User: A loop glutamine of the human enzyme ENPP4 lies against both CDR2 and CDR3 of this nanobody. How does the interface fit together?

Target: LPPKLLLVSFDGFRADYLKNYEFPHLQNFIKEGVLVEHVKNVFITKTFPNHYSIVTGLYEESHGIVANSMYDAVTKKHFSDSNDKDPFWWNEAVPIWVTNQLQENRSSAAAMWPGTDVPIHDTISSYFMNYNSSVSFEERLNNITMWLNNSNPPVTFATLYWEEPDASGHKYGPEDKENMSRVLKKIDDLIGDLVQRLKMLGLWENLNVIITSDHGMTQCSQDRLINLDSCIDHSYYTLIDLSPVAAILPKINRTEVYNKLKNCSPHMNVYLKEDIPNRFYYQHNDRIQPIILVADEGWTIVLNESSQKLGDHGYDNSLPSMHPFLAAHGPAFHKGYKHSTINIVDIYPMMCHILGLKPHPNNGTFGHTKCLLVDQWCI

Starting nanobody: EVQLVESGGGVVQPGRSLRLSCAASGFTFDDYAMHWVRQAPGKGLEWIGNIYESGSTFYNPSLKSLVTISRDDSTNTLYLQMNSLRAEDTAIYYCARGYTVYFRSGEYKTKFDYWGKGTLVTVSS

Computed backbone of the complex, before any changes:
């Protein structure tokens, strides 16, 4: 009987929300399983890159999804949330659901996880939903549980994605205790519904479940804006992505564009591509533009306009505010174990181990997560 | 029934101040962001700013030194304070209820689902 794994992401779930808000259902899940208090994610700390890093074990430069907005100068292709289905963007890596369903007598299912509605290496998830943010969590859960319970060949790997608390974090900011408390209570109720549904269908005892996220959230302010239009004329560059990591494609000499930007604000670092700090692992891909601008935490790069966001993410991945958490429960995991930190790329080799899959070459370290697993010697 | 009723418009001399009000009814005012928008003669709509249910305000950068938006949730009233009025501030001023959709990309769009009929402000000697 092959092991089964459900991977769940609540977008923008900052790690310290667990300490600062009440989660009776999630805490019950953790009490009977494992918790990783901080997951160090990859730079840039954005949704599409980090979701793909979880399922490939690769840094962004290696898997090719380097931002939520990308441009390829050779093919003239653009990537965005509304234009994300071209396999060209995703084919620089092999995500775990592809590897899984190519095994004999296995299939994969997906409810809205980024990339799962795209054929990657000519392979699309065996069961999937086309992305549509209007589809309720209940409907996503209904589809996933139906596929886990009734598919032939059996679904052994499933993913489920939900847009909160990211959307509300952008709207209110993480410091708005009243509104964030209401939002996070709703998410805890959804986790309760998930666990209850799995128990009612007889899936709970033999299914491994990981609940994690892609990044956190930091507070923004109208007092912390960097007006790019005050530093450089639009005609000198093409803007591929804006904030908090701007991706700049020069239309004139690159050095001239760099010189116009380097003193624009003390709250922004300006990097030529070759000067991007090595610790970011964010340099060796043609989709990374020749100049990037990295705002300090809580600062917003704008084009002579205000921002409607009171919270944002995408900043330096060393910032605790950018880190999500990971919780897990199931036959592969210890009960009541707490671990301080892993790297987000470590999740992939752990998942491959749980599923009995040979991982593709990746940046994760299995040893970082082996203490979570019952079949491993931790000490 | 959602209703938004602006008041406080009229003729005012250049350099003076004016406060506009918008009385809201038919919905839970505390739960919504509220906006001010104006339209000068022969011009398109110009967004002035908003105030979220939390009290946080955002302004059109070209107007931010001239205007202040506030709300009183106990009376369901939205306010626009305008200072140092100029002839080019002559416009119909609308209050609007909006909602903002935030996408997983980090992009957002604001839509206005209810509008008042507007109040005319004329800045003239």
């Amino acid at each position: 009987l092959p092991p089964k794994l459900l991977l769940v992401s609540f977008d923008g779930f900052r790690a310290d929300y667990l300490k600062n808000y009440e989660f009776p259902h999630l805490q019950n899940f953790i009490k009977e399983g494992v918790l990783v208090e901080h997951v160090k994610n990859v730079f840039i700390t954005k949704t599409f890159p980090n979701h793909y890093s979880i399922v490939t074990g690769l840094y962004e430069e290696s898997h090719g999804i380097v931002a939520n907005s990308m441009y390829d100068a050779v093919t003239k292709k653009h990537f965005s949330d509304s234009n994300d289905k071209d396999p060209f963007w995703w084919n620089e890596a092999v995500p775990i659901w592809v590897t899984n369903q190519l095994q004999e007598n296995r299939s994969s299912a997906a409810a809205m996880w980024p990339g799962t509605d795209v054929p990657i290496h000519d392979t699309i998830s065996s069961y999937f939903m086309n992305y549509n943010s209007s589809v309720s969590f209940e409907e996503r859960l209904n589809n996933i549980t139906m596929w886990l319970n009734n598919s032939n060949p059996p679904v052994t790997f499933a993913t489920l994605y939900w847009e909160e608390p990211d959307a509300s974090g952008h709207k209110y900011g993480p410091e708005d205790k009243e509104n964030m408390s209401r939002v996070l209570k709703k998410i805890d109720d959804l986790i309760g519904d998930l666990v209850q549904r799995l128990k009612m269908l007889g899936l709970w005892e033999n299914l491994n479940v990981i609940i994690t996220s892609d990044h956190g959230m930091t507070q923004c302010s109208q007092d912390r804006l960097i007006n790019l239009d005050s530093c450089i004329d639009h005609s000198y560059y093409t803007l591929i992505d804006l904030s908090p990591v701007a991706a700049i494609l020069p239309k004139i000499n690159r050095t001239e564009v760099y010189n116009k930007l380097k003193n624009c604000s003390p709250h922004m670092n300006v990097y030529l591509k070759e000067d991007i700090p090595n610790r970011f692992y964010y340099q060796h891909n043609d989709r990374i533009q020749p100049i990037i601008l990295v705002a300090d935490e809580g600062w917003t790069i704008v084009l002579n306009e205000s921002s409607q966001k009171l919270g944002d993410h995408g900043y330096d991945n060393s910032l605790p505010s950018m880190h999500p958490f990971l919780a897990a429960h199931g036959p592969a995991f210890h009960k009541g174990y707490k671990h301080s930190t892993i790297n987000i790329v470590d999740i992939y080799p752990m998942m491959c181990h749980i599923l009995g899959l040979k991982p593709h070459p990746n940046n994760g370290t299995f040893g970082h997560t082996k203490c979570l697993l019952v079949d491993q010697w931790c000490i | 029934e959602v209703q938004l009723v602006e008041s406080g418009g009229g003729v005012v001399q250049p350099g003076r101040s004016l406060r506009l009000s918008c009385a809201a009814s038919g919905f839970t005012f505390d739960d919504y962001a509220m906006h001010w928008v104006r339209q000068a003669p022969g011009k398109g709509l110009e967004w002035i700013g908003n105030i979220y249910e939390s009290g946080s305000t955002f302004y059109n950068p070209s107007l931010k030194s001239l205007v202040t938006i506030s709300r009183d949730d106990s009376t369901n009233t939205l306010y626009l304070q305008m200072n140092s009025l100029r002839a080019e501030d002559t416009a119909i001023y609308y209050c609007a209820r909006g909602y903002t959709v935030y996408f997983r990309s980090g992009e957002y769009k604001t839509k206005f689902d209810y509008w008042g009929k507007g109040t005319l402000v004329t800045v003239s000697s």

Advisor: All structures and binding outcomes here are computed, not measured. Numbering is sequential along each chain, without an antibody scheme.

That glutamine, Q308, hydrogen bonds through its side chain or backbone with binder N50, Y52, Y102 and Y108. Binder F58 rests against the same loop, and E53 forms a salt bridge with K171 on a target helix. Binder R104 pairs with target D81 and D84.

User: Imagine a version that differs only by Y108W/K109Q. How would its affinity compare?

Advisor: Its predicted affinity is lower, so the starting design stays. In CDR3, Y108 lies against target Q308 and K309 and bonds to the Q308 backbone, while binder K109 has no lasting contact. The variant cannot be placed reliably. Tryptophan may fit this loop poorly, but the round does not separate the changes.

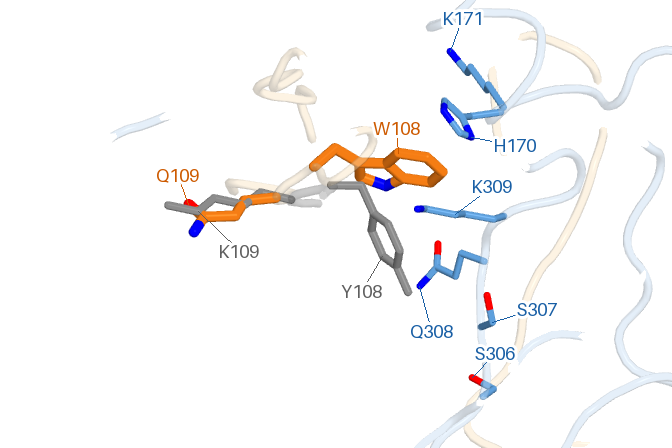
Y108W/K109Q near target Q308 and K309, with old side chains gray, new ones orange and target residues blue. Only one of the repeated predictions is pictured each time, with dashes for its possible hydrogen bonds; some don't hold up in repeat predictions, and the text doesn't count them.

User: Could Y102L cost the binder some of its grip?

Advisor: Yes, the predicted grip loosens greatly, and the change is dropped. Besides bonding to the target's Q308 backbone, this CDR3 tyrosine packs against helix residues A167, H170 and K171 and loop residue K309. With leucine, no dependable binding arrangement emerges. A smaller, branched side chain probably cannot cover the surface that a flat ring does.

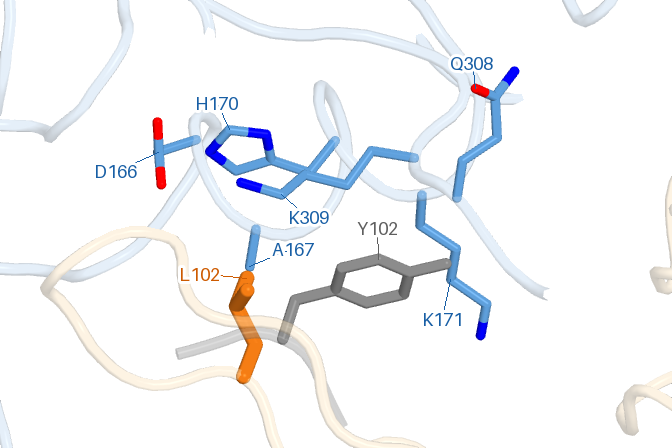
Y102L beside target A167, H170, K171 and K309.

User: True or false: Y99E/F103L makes this a weaker binder.

Advisor: False, it is predicted to bind slightly more strongly and becomes the best design so far. In CDR3, position 99 makes no stable contact before or after, and leucine at 103 only grazes target D81 and D166, as phenylalanine does. These contacts do not explain the gain.

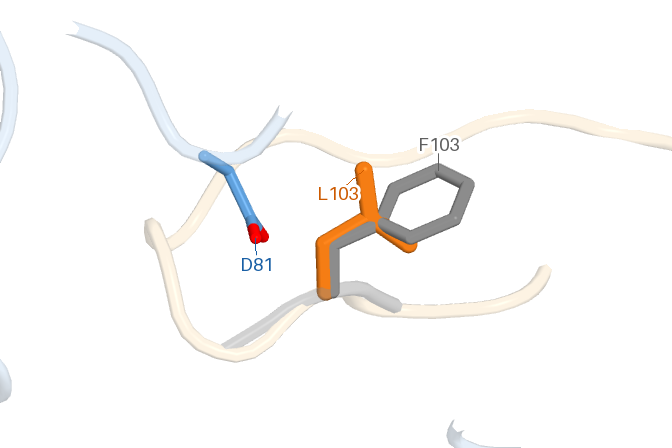
F103L beside target D81.

User: What does R104I/S105N/Y108Q do to affinity?

Advisor: It sharply lowers predicted affinity, so none of these CDR3 changes is kept. Beyond its salt bridges, R104 lies against target F48 and Y131. The backbone of binder S105 bonds to target N68, and binder Y108 leans on the Q308 loop. The variant's placement is uncertain. Losing a positive charge beside aspartates, along with an aromatic ring, is a plausible cause, though no single change can be blamed.

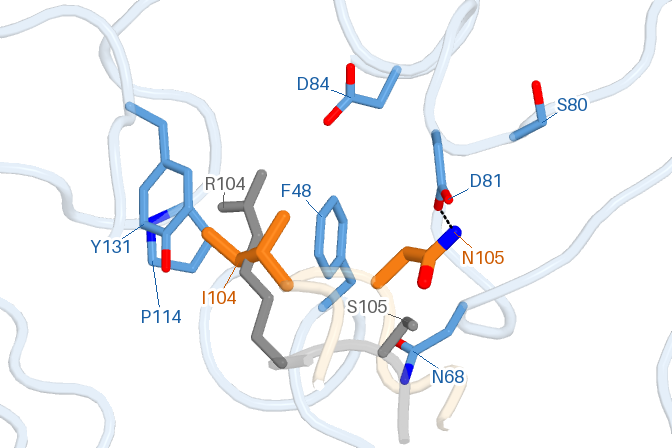
R104I/S105N among target F48, N68, D81, D84 and Y131.

User: Suppose the best design so far takes on T57H/Y102W/K109Q. How would it compare?

Advisor: Its predicted affinity is higher, and all three changes carry forward. In CDR2, H57 gains a backbone hydrogen bond to target Q222, where threonine has no stable contact. W102 loses the tyrosine's hydrogen bond but still covers target A167, H170, K171 and K309, suggesting that the ring matters more than the hydroxyl. Position 109 still has no regular partner.

Elsewhere, binder E107 gains a salt bridge with target K309, P61 meets target S306, and the R104 backbone bonds to target D81. The credit belongs to the set.

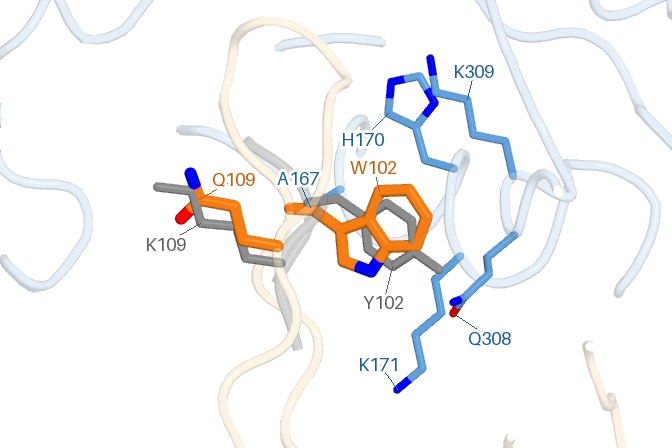
Y102W/K109Q with target A167, H170, K171 and K309.

User: Could H57K/T100H loosen the binder's hold?

Advisor: Yes, the modelled hold is far weaker, and the pair is discarded. K57 loses the bond to target Q222, while CDR3 position 100, previously without a partner, now brushes target Q308. Binder Y108 loses its bond to Q308 and its packing on K309, although binder W47 and E53 gain contacts with target Q308 and Y172, respectively. The larger histidine may disturb how CDR3 sits on the loop, but its effect is not isolated.

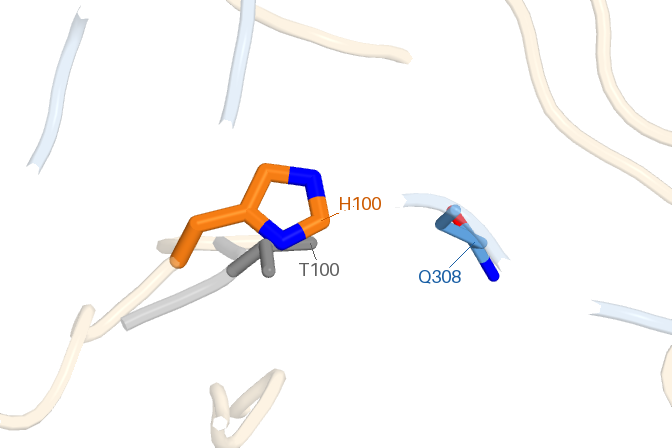
T100H beside target Q308.

User: True or false: S56D/H57K weakens binding.

Advisor: False; predicted binding barely shifts, and neither change is adopted. In CDR2, D56 settles against target L310, which serine only skims, while K57 again loses the bond to target Q222. These effects may cancel, or that bond may be worth little.

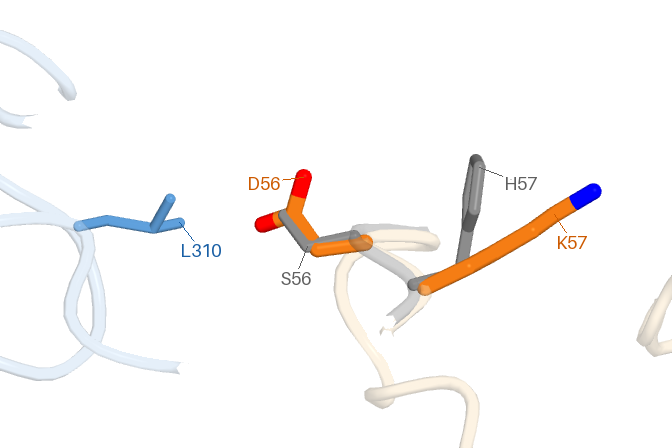
S56D/H57K beside target L310.

User: How does K111E affect affinity?

Advisor: Predicted affinity holds steady, so the best design so far stands. Neither side chain at this CDR3 position engages the target consistently. Binder E53 and S54 pick up contacts with target Y172, while E107 loses its salt bridge to target K309, perhaps an even trade.

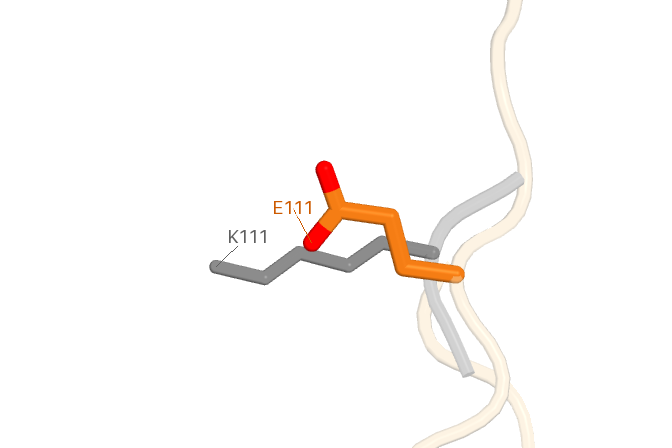
K111E, with no target residue close enough to draw.

User: Picture a version with S54T/K111E. Where would its affinity stand?

Advisor: Slightly higher in the prediction, making it the best design so far. In CDR2, T54 packs against Y172 on the target helix, where serine has no lasting contact. Position 111 stays uninvolved. Since K111E alone is neutral, threonine's extra methyl group probably supplies the small gain, at least alongside E111.

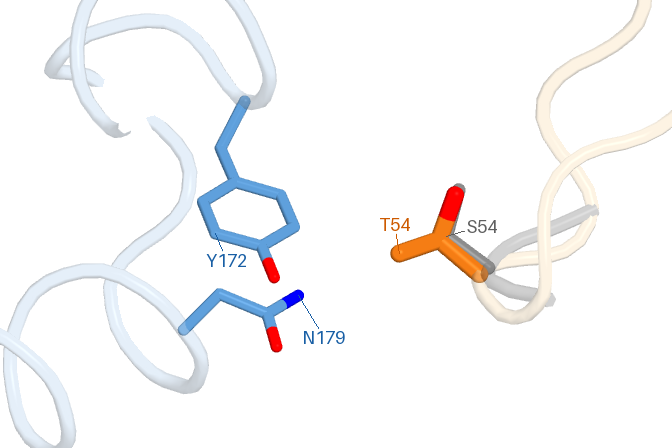
S54T near target Y172 and N179.

User: Might A33T/T110I cost some grip?

Advisor: No, the expected grip stays much as before, and the pair is left out. Neither original residue has a regular partner. T33 in CDR1 just reaches target K171, and I110 in CDR3 grazes target Q308. Nearby contacts reshuffle: binder W47 meets Q308, Y52 moves its hydrogen bond to the Q308 backbone, and Y108 loses its own bond there, with no apparent net benefit.

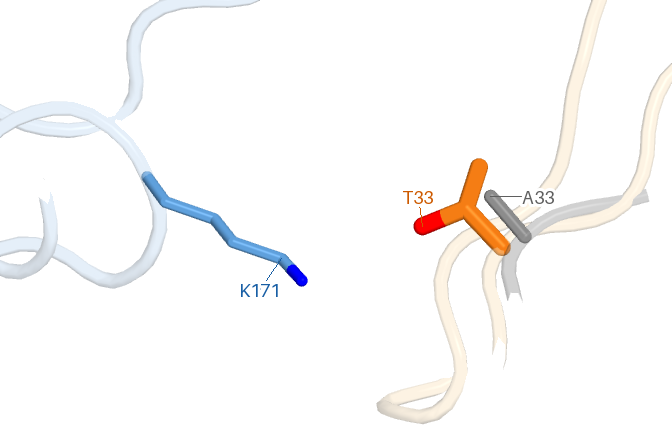
A33T beside target K171.

User: True or false: K64R/R97K gives a weaker binder.

Advisor: False; computed binding hardly moves, and the design stays as it is. Framework position 64 and CDR3 position 97 both keep their positive charge, and neither holds the target before or after. A new backbone hydrogen bond from binder Y59 to target S306 brings no evident advantage.

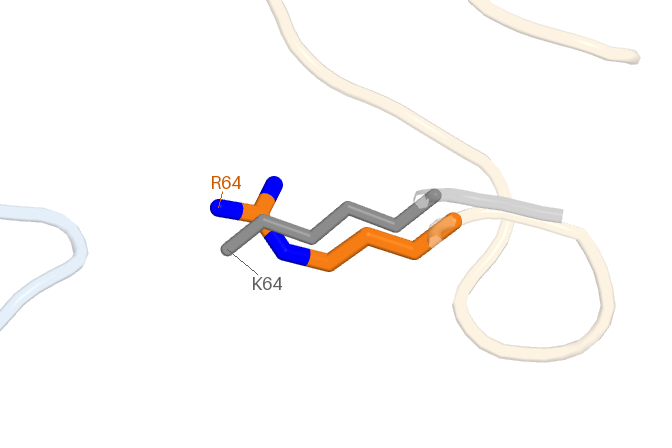
K64R, with no target residue near enough to show.

User: What happens to affinity with A33T/L103K?

Advisor: It is predicted to fall, so both changes are dropped. T33 again brushes target K171. Lysine at 103 might seem suited to target D81 and D166, but like leucine it only skims them, forming no salt bridge. Among other shifts, binder R104 loses its bond to the D81 backbone. A33T is tolerated alongside T110I, so suspicion leans toward the lysine, perhaps because it adds an unpaired charge next to R104.

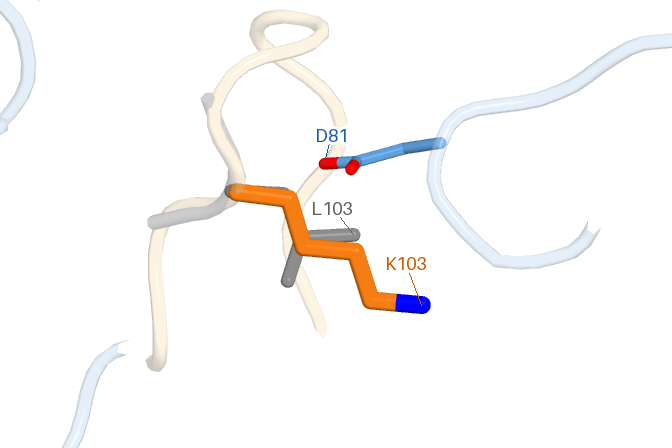
L103K beside target D81.

User: Imagine changing the best design so far by T54S/H57K/E111G. How would it compare?

Advisor: Its predicted affinity is far lower, and the set is rejected. S54 gives up the packing on target Y172, and binder Y52 comes away from target K171. H57 no longer has a stable contact in the best design so far, and K57 adds none; position 111 has none either way. Glycine might make CDR3 too flexible, but the contacts alone do not explain so large a drop.

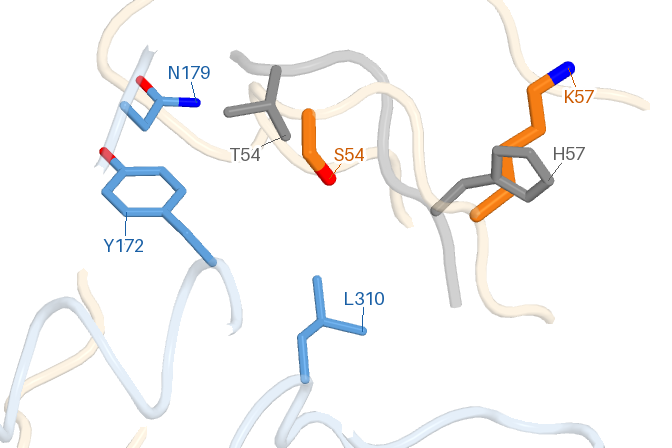
T54S/H57K with target Y172, N179 and L310.

User: Could T54S/H57R/E111K weaken the grip?

Advisor: No, the predicted grip is about the same, and nothing is carried forward. S54 trades packing on target Y172 for glancing contact with Y172 and N179, while positions 57 and 111 remain without steady partners. Threonine's contribution therefore looks small, and T54S alone is unlikely to explain the previous round's loss.

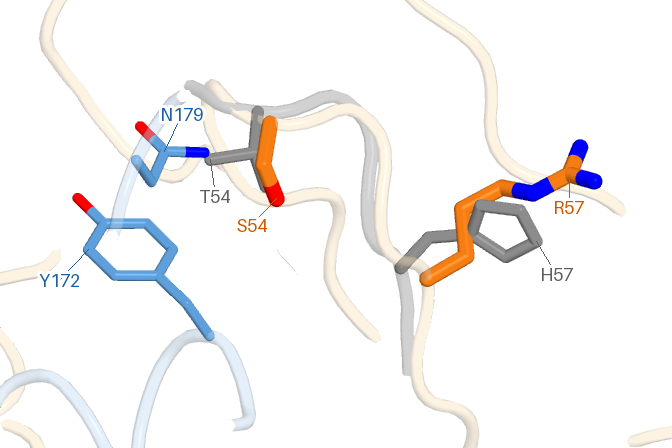
T54S/H57R near target Y172 and N179.

User: Which design comes out best overall?

Advisor: The one carrying S54T/T57H/Y99E/Y102W/F103L/K109Q/K111E. It is predicted to bind far better than the start, with moderate confidence in the modelled interface.

Its sequence: EVQLVESGGGVVQPGRSLRLSCAASGFTFDDYAMHWVRQAPGKGLEWIGNIYETGSHFYNPSLKSLVTISRDDSTNTLYLQMNSLRAEDTAIYYCARGETVWLRSGEYQTEFDYWGKGTLVTVSS

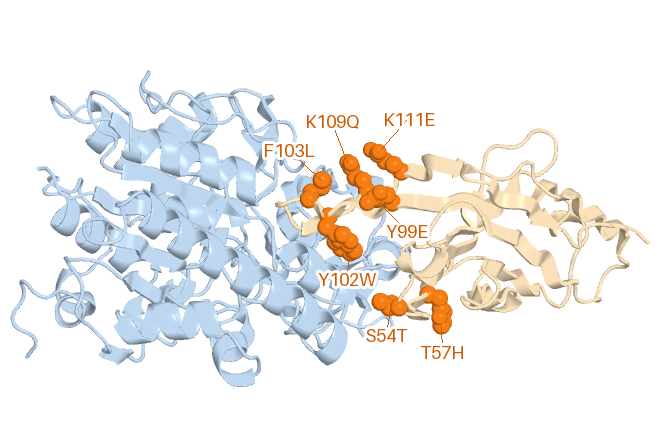
The whole final complex, with the target pale blue, the binder pale orange and side chains that differ from the start as orange spheres.

User: What does this target want from a binder?

Advisor: The predictions favor a broad aromatic ring at binder position 102, against target A167, H170, K171 and K309, with tryptophan in the best design. They favor keeping R104, S105 and Y108, though these are only changed in combinations: arginine complements target D81 and D84, and tyrosine offers the Q308 loop both a ring and a hydrogen bond. Binder N50, Y52, F58, G106 and E107 also hold that loop, and acidic E53 pairs with target K171, but alternatives there are untested. Threonine at 54 may add a little against target Y172.

The predictions disfavor leucine at 102, and replacing R104, S105 and Y108 together. Tryptophan at 108, histidine at 100, lysine at 103 and glycine at 111 also call for caution, since each appears only in a combination predicted to bind less well.